Side-chain replacements in a nanobody against an Acidobacteriota PIN domain nuclease

The target was a PIN domain nuclease from Acidobacteriota, possibly one domain of a larger protein: MCSAHRSRAQGTRVRVKILLDAQAVFWWYSDPAKISKRAVSMIEDGENTILVSAATAWELAIKTAIGKLDALSLVIDLPRYLAEEGFEELPVSVSQATRAGLLRLHHRDPFDRILAAQAQDLSIPVLSNDRLFDLYDVKRLW

The starting nanobody, numbered sequentially along its chain, was: QVQLVETGGGLVQPGGSLRLSCTASGFTLSRYNVTWYRQAPGKQRELVAVIAMIGGGTNYTDSVRGRFTISRDNTKNMVYLQMNSLKPEDTAVYYCNVRKVSSWGQGTQVTVSS

Computed backbone of the complex, before any changes:
């Protein structure tokens, strides 16, 4: 198991936890041209803990079911893909869901609000190209 | 035991071409995004190219876009990096990697000089 933190080295990096949004998860598995090269490197780096929310799984499943996303093979086996990649599943707690519901409305769908609430609760950045996350006092990486 | 092995490096003149190969033993590459990195002397390892496990989408660092092509052959459990129009700045040790493999292989040396 890789250590969580390092104090010194050429790649002197504190191990960080990063929450992916749904688009980043989908693009990682299917179309990395849509992810910035910096973000690709952050996801690929095994020293980083990559978190994928149950809200993301739900969002991808709904978009696939209604024909907005061609992701059936990813969605039906998502837990296995995450485990093989070494990504961590992040359940949604009742308190996180409540926080999401009370966030200021910025014309965003409920899935992004759950991610913002989880990122706030855990004090971790969201990896996303969606600048609206900046409105929630959450660090955004891309 | 799981392993990634890089081959195909060598000495080439500017403007030349090389094809690097990444082979896996102990697991199936088609189940993973595969990334090529390179490390020049005295520099940090940098991303060169990535190929997605679903659909075969790719991305490249800007300095190699249009000159390098990452591809995979799932029937041979192999990933390739075709390097064309090579420049002295491409001189480096090249590595392939998947996120879950925790150690780097030996890499393959590419040297571009006249």
């Amino acid at each position: 198991m890789c250590s969580a933190h390092r104090s010194r080295a050429q790649g002197t990096r504190v191990r960080v936890k990063i929450l992916l949004d749904a688009q980043a998860v989908f693009w990682w598995y299917s179309d990395p041209a849509k992810i910035s090269k910096r973000a690709v490197s952050m996801i690929e780096d095994g020293e980083n803990t990559i978190l994928v929310s149950a809200a993301t799984a739900w969002e991808l499943a709904i978009k696939t079911a209604i024909g907005k996303l061609d992701a059936l093979s990813l969605v039906i086996d998502l837990p296995r893909y995450l485990a093989e990649e070494g990504f961590e599943e992040l359940p949604v707690s009742v308190s996180q869901a409540t926080r999401a519901g009370l966030l200021r409305l910025h014309h965003r769908d409920p899935f992004d609000r759950i991610l913002a609430a989880q990122a706030q609760d855990l004090s971790i950045p969201v990896l996303s190209n969606d600048r609206l996350f900046d409105l929630y006092d959450v660090k955004r990486l891309w | 035991q799981v392993q990634l092995v890089e081959t195909g490096g060598g000495l080439v003149q500017p403007g030349g071409s090389l094809r690097l190969s990444c082979t896996a033993s102990g697991f199936t590459l088609s189940r993973y995004n595969v990334t090529w990195y390179r490390q020049a002397p005295g520099k940090q390892r940098e991303l060169v190219a990535v190929i997605a496990m679903i659909g075969g989408g790719t991305n490249y660092t800007d300095s190699v876009r249009g000159r390098f092509t990452i591809s995979r052959d799932n029937t041979k459990n192999m990933v390739y990096l075709q390097m064309n129009s090579l420049k002295p700045e491409d001189t480096a040790v090249y590595y392939c990697n998947v996120r879950k493999v925790s150690s780097w292989g030996q890499g393959t040396q590419v040297t571009v000089s006249s």

The site was mostly helical. The nanobody's CDR2 lay against target Tyr29, Ser30, Pro32, Leu74 and Tyr81. CDR1 reached target Trp28 and Glu84, while CDR3 met the backbone around target Gly46 and Gly86. Side chains from CDR1, CDR3 and the framework converged on target Glu44.

All structures and binding effects here came from computer models rather than measurements. Each round altered the best design so far, called the reference, and was compared with it.

Round one made the replacement M53F in CDR2, and the modelled interaction got weaker. Methionine had rested against target Tyr29 and Tyr81, and phenylalanine touched the same residues. The contacts did not explain the loss, though a rigid ring may have fitted less comfortably than a flexible chain.

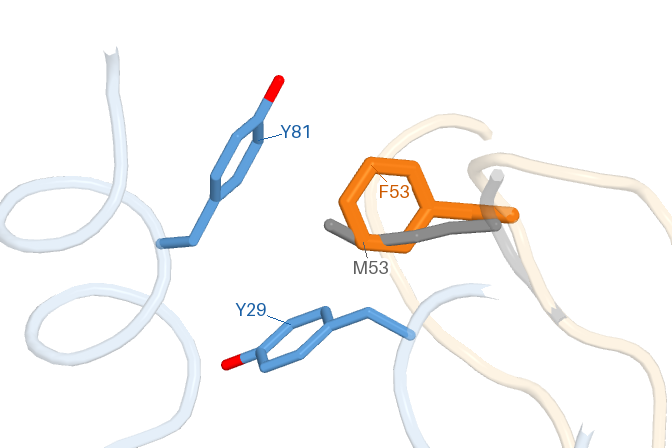
M53F beside target Tyr29 and Tyr81, with the old side chain gray, the new one orange and target residues blue. These views use one predicted model apiece and draw its polar contacts as dashes; a bond that most other predictions lack is treated as absent in the text.

Round two tried I54F, one position along, and brought a predicted gain. Isoleucine had touched target Tyr29, Ser30 and Leu74. Phenylalanine kept Tyr29 and Leu74, gave up Ser30 and reached Ser73 and Tyr81, while the backbone hydrogen bond to Tyr29 held. The broader ring probably covered this largely hydrophobic patch more fully. This design became the reference.

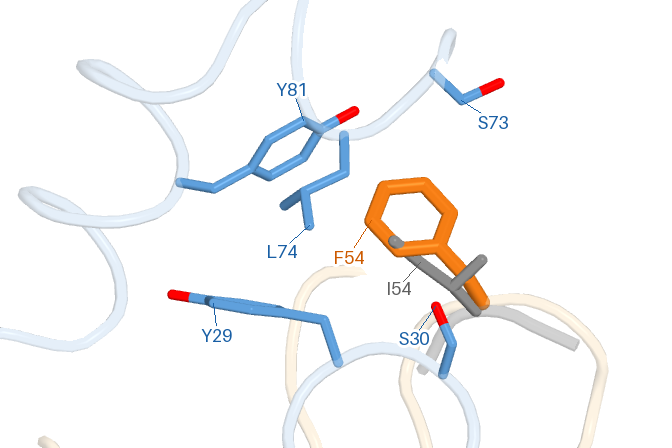
I54F among target Tyr29, Ser30, Ser73, Leu74 and Tyr81.

With F54K in round three, predicted affinity was far lower. The model could no longer place the nanobody reliably, so there were no new contacts to inspect. A charged amine was presumably a poor substitute for a ring nestled among the target's leucine and tyrosines.

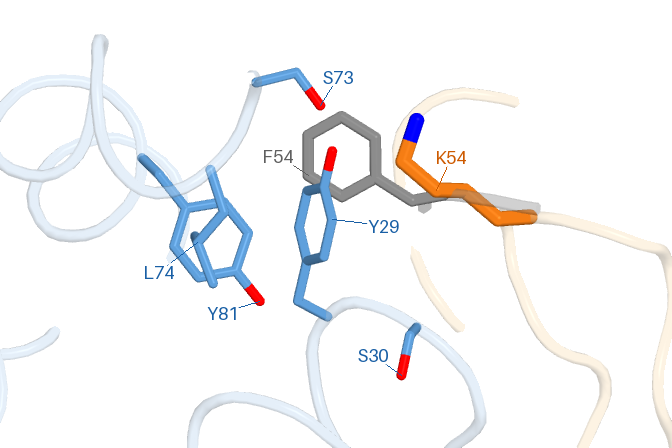
F54K with target Tyr29, Leu74 and Tyr81.

Round four, R99Y in CDR3, produced a large predicted loss and left the binding geometry uncertain. Arginine had hydrogen-bonded to the backbone of target Ile43, Asn48, Glu85 and Gly86, and lain against Glu44, Gly46, Ile50 and Phe87. Its guanidinium group can donate hydrogen bonds in several directions at once, which tyrosine's hydroxyl was unlikely to reproduce.

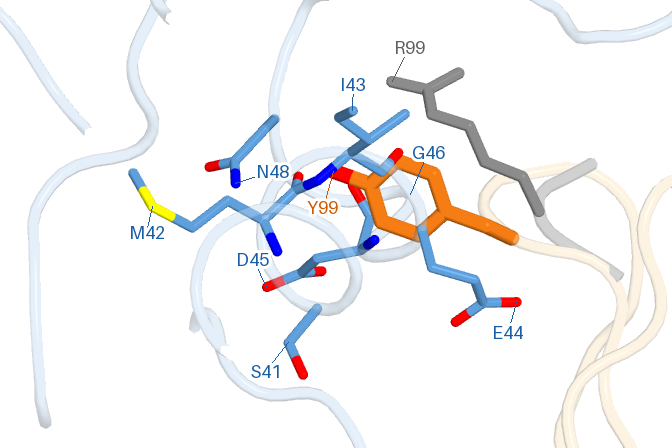
R99Y, laid onto the earlier design's pose, near target Ile43, Glu44, Gly46 and Asn48.

In round five, K100R left predicted affinity essentially unchanged. The CDR3 lysine had only grazed target Ala83, Glu84 and Glu85. Arginine settled against the glutamates but formed no salt bridge, suggesting that this position contributed little. The reference kept its lysine.

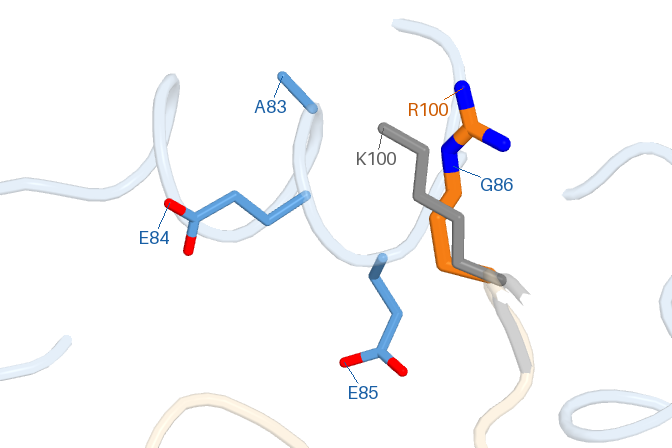
K100R near target Ala83, Glu84 and Glu85.

Round six introduced T35I in CDR1, and the modelled interaction became much weaker. Both side chains touched target Glu44, but the neighbors suffered. Binder Asn97 lost its close contact with Glu44, and binder Arg99 lost both its backbone hydrogen bond to that residue and its contact with target Gly46. The larger, nonpolar isoleucine seemed to disturb the polar cluster around the glutamate.

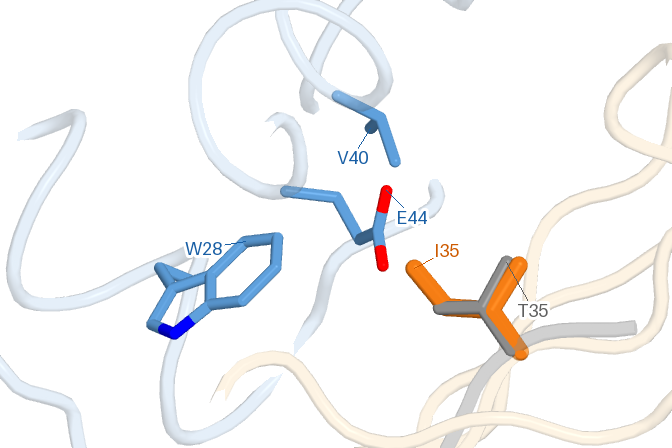
T35I with target Trp28, Val40 and Glu44.

F54H followed in round seven, with a large predicted loss. No dependable arrangement of the complex emerged. Histidine is aromatic, but it is smaller and more polar than phenylalanine, so a ring alone apparently did not satisfy the patch around target Leu74.

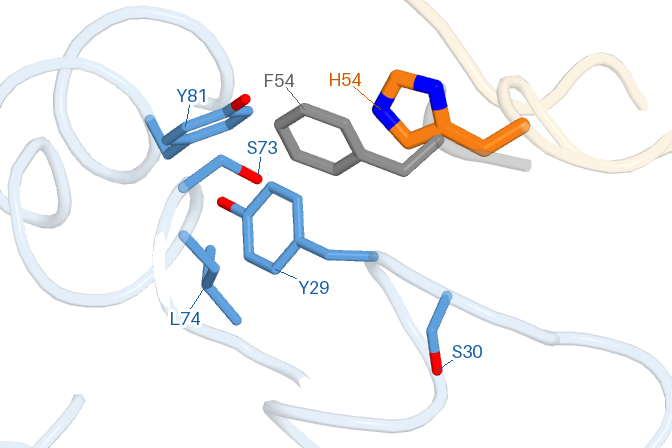
F54H with target Tyr29, Leu74 and Tyr81.

Round eight combined R31F/F54V, and predicted affinity fell sharply. In CDR1, Arg31 had formed a salt bridge with target Glu84, despite lying near the like charge of target Arg80. Phenylalanine could not make that bridge, and valine at 54 offered much less surface than the ring it replaced. The model settled on no clear placement, and either replacement could have been responsible.

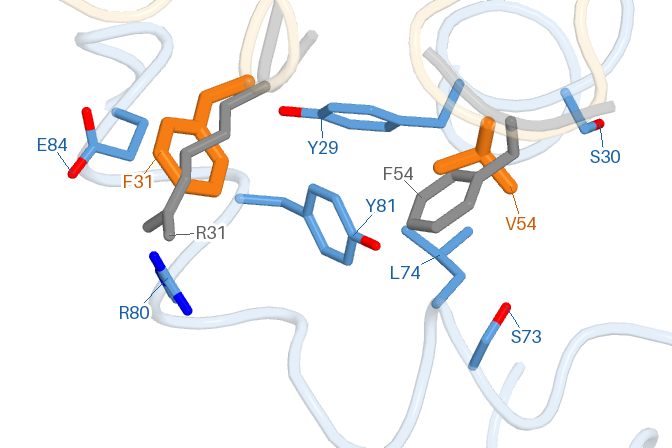
R31F/F54V with target Tyr29, Leu74, Arg80, Tyr81 and Glu84.

In round nine, A52W made the modelled interaction far weaker. The methyl group of this CDR2 alanine had sat against target Ser30 and Pro32. With tryptophan the docking became uncertain, plausibly because there was no room for so large a side chain.

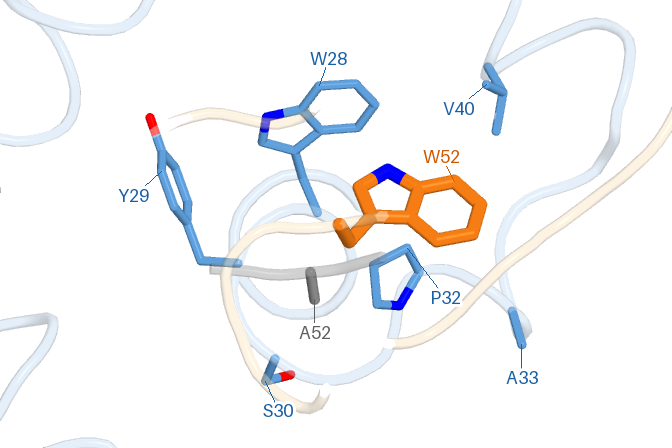
A52W near target Tyr29, Ser30 and Pro32.

Round ten paired M53L/F54I and gave a predicted loss. Leucine kept methionine's contacts with target Tyr29 and Tyr81, while isoleucine retained phenylalanine's partners except Ser73. Farther away, binder Arg99 traded its hydrogen bond to target Gly86 for one to Asp45 and gained contact with Glu85, and binder Asn97 loosened against target Glu44. Reversing round two could have accounted for the loss, so leucine's own effect remained unknown.

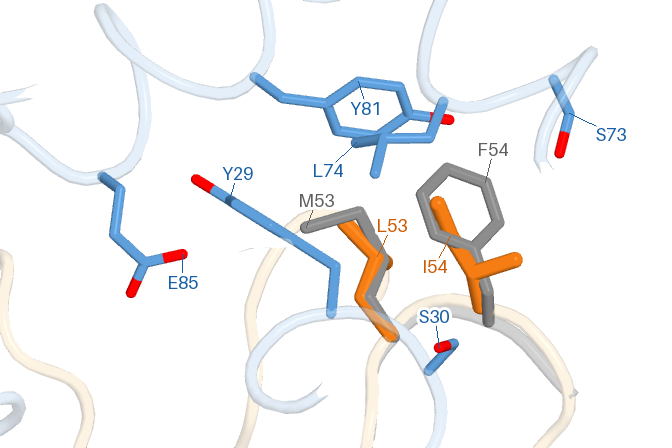
M53L/F54I with target Tyr29, Ser73, Leu74 and Tyr81.

For R31L/N33W in round eleven, predicted affinity was much lower. These CDR1 replacements removed the side chains that had made the salt bridge to target Glu84 and the hydrogen bond to the backbone of target Trp28. The resulting complex was too uncertain to interpret, and lost polar bonds could not be separated from possible crowding by the new tryptophan.

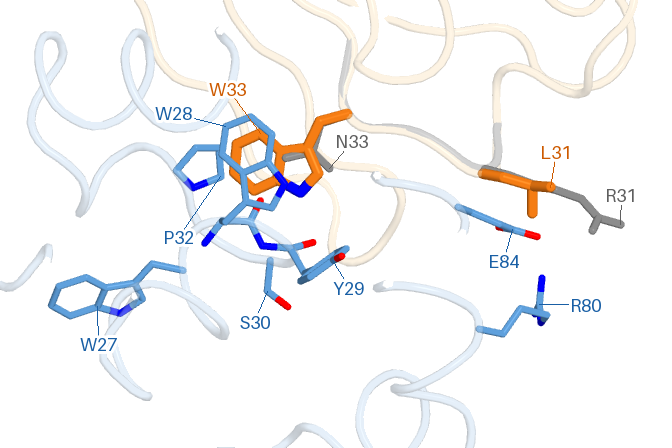
R31L/N33W, laid onto the earlier design's pose, near target Trp28, Arg80 and Glu84.

Round twelve tested A52I, and the predicted loss was again large. Isoleucine is smaller than tryptophan, yet it too left the nanobody without a credible position. The space that alanine occupied against target Ser30 and Pro32 appeared very tight.

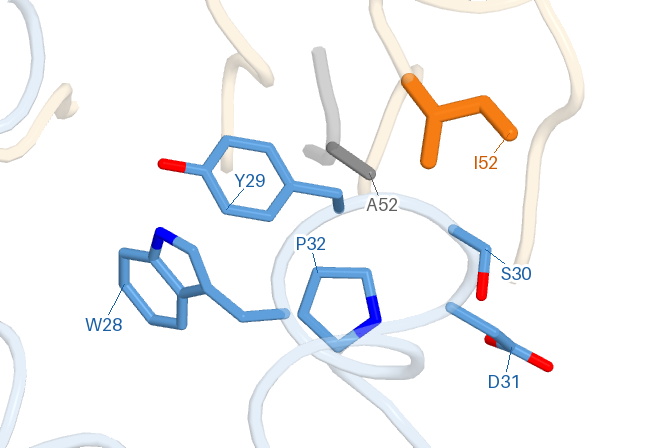
A52I near target Tyr29, Ser30 and Pro32.

With M53A in round thirteen, the modelled interaction weakened. Alanine only brushed target Tyr29 and no longer reached Tyr81. Elsewhere, binder Arg31 came against target Arg80, and binder Arg65 moved away from the like charge of target Lys37. Position 53 probably needed enough side chain to touch both tyrosines, although round one had shown that touching them was not sufficient.

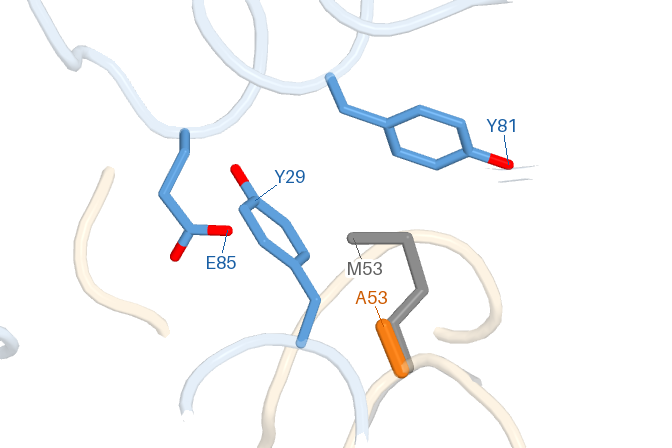
M53A beside target Tyr29 and Tyr81.

Round fourteen joined M53V/K100A, and predicted affinity rose. Valine maintained contact with target Tyr29 and Tyr81, and alanine, like lysine before it, hardly engaged the target. Binder Arg31 gained a salt bridge to target Asp77 and closer contact with Arg80 and Glu84, while binder Asn97 lay less snugly against target Glu44. The better seating of Arg31 may have helped, but neither replacement was tested alone, so neither could take the credit. Both entered the reference.

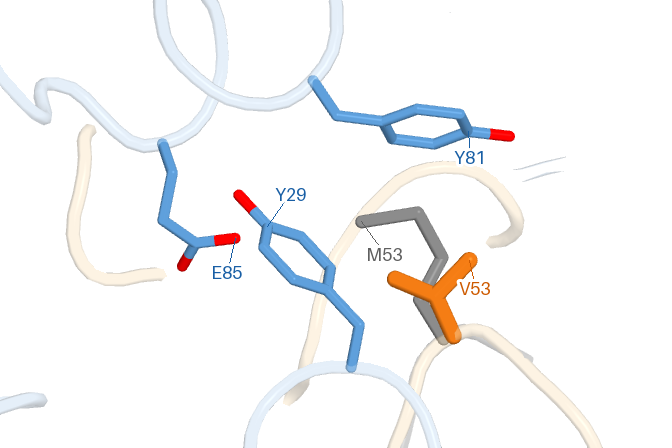
The M53V replacement beside target Tyr29, Tyr81 and Glu85.

V53P, in round fifteen, resulted in a predicted loss. Proline still touched target Tyr29 but let go of Tyr81, and a new hydrogen bond from binder Asn33 to target Trp28 did not compensate. As with alanine, the missing tyrosine contact was a likely cause. Proline also restricts the backbone and lacks an amide hydrogen, which may have mattered in this loop.

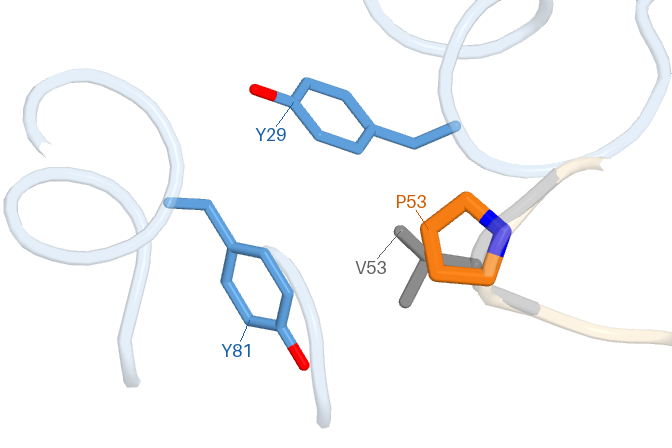
V53P beside target Tyr29 and Tyr81.

Round sixteen made F54Y, and the modelled interaction was far weaker. Tyrosine formed a hydrogen bond to target Ser73 and kept the backbone bond to Tyr29 and a contact with Ser30. However, the ring no longer lay against target Tyr29, Leu74 or Tyr81, and binder Arg31 also lost touch with Tyr81. Accommodating the hydroxyl apparently displaced the ring from its hydrophobic seat, at a cost the new bond could not repay.

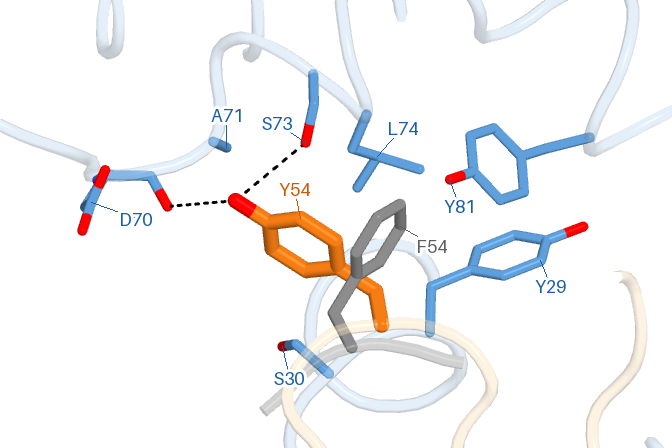
F54Y among target Tyr29, Ser30, Ser73, Leu74 and Tyr81.

In round seventeen, N59M in CDR2 yielded a predicted gain. Asparagine had hydrogen-bonded to the backbone of target Pro32 and Ile35. Methionine gave up those bonds, kept the contacts with Pro32 and Ala33, and extended to Lys37 and Val40. Target Lys37 also exchanged its salt bridge with binder Asp62 for a hydrogen bond with binder Thr61. The added nonpolar contact probably outweighed the polar bonds lost, and this design became the reference.

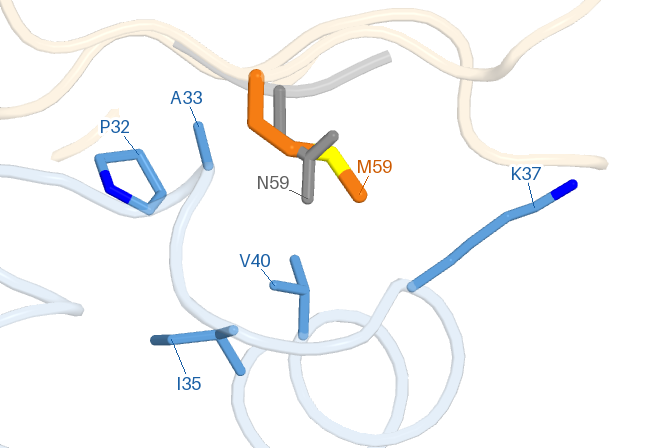
N59M with target Pro32, Ala33, Ile35, Lys37 and Val40.

Round eighteen tried A52M, and predicted affinity dropped steeply. Once more the model found no trustworthy binding arrangement. Even a flexible, unbranched chain failed to substitute for alanine against target Ser30 and Pro32, which pointed to size as the limit.

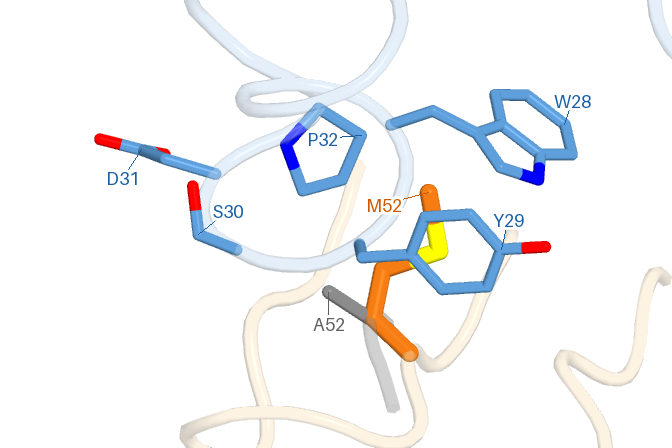
A52M near target Tyr29, Ser30 and Pro32.

The best design overall came from round seventeen and carried M53V/I54F/N59M/K100A. Its predicted affinity was far higher than that of the starting nanobody, and its interface was modelled with confidence.

Its sequence was: QVQLVETGGGLVQPGGSLRLSCTASGFTLSRYNVTWYRQAPGKQRELVAVIAVFGGGTMYTDSVRGRFTISRDNTKNMVYLQMNSLKPEDTAVYYCNVRAVSSWGQGTQVTVSS

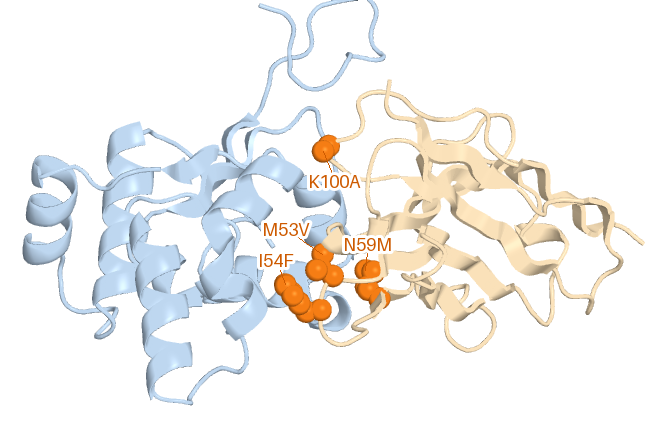
The final complex, with the target pale blue, the nanobody pale orange and the side chains that differ from the start as orange spheres.

Taken together, the predictions favored a closely fitted, nonpolar CDR2. Binder position 54 did best with phenylalanine against target Tyr29, Leu74 and Tyr81. Position 53 suited a modest aliphatic side chain touching both tyrosines, such as valine or methionine. Position 52 called for the small alanine against target Ser30 and Pro32, and position 59 benefited from methionine's reach toward target Lys37 and Val40.

Around that core, the predictions favored keeping the polar anchors: binder Arg99 against the target backbone, and binder Thr35 with its neighbors Tyr37 and Asn97 at target Glu44. Binder Arg31, paired with target Asp77 and Glu84, and binder Asn33, at target Trp28, also looked worth keeping, although they were only changed in combinations. Position 100 showed no need for a positive charge. The changes to avoid, by these predictions, were added bulk at 52, charged or polar side chains at 54, phenylalanine, alanine or proline at 53, a larger hydrophobic group at 35, and loss of the arginine at 99.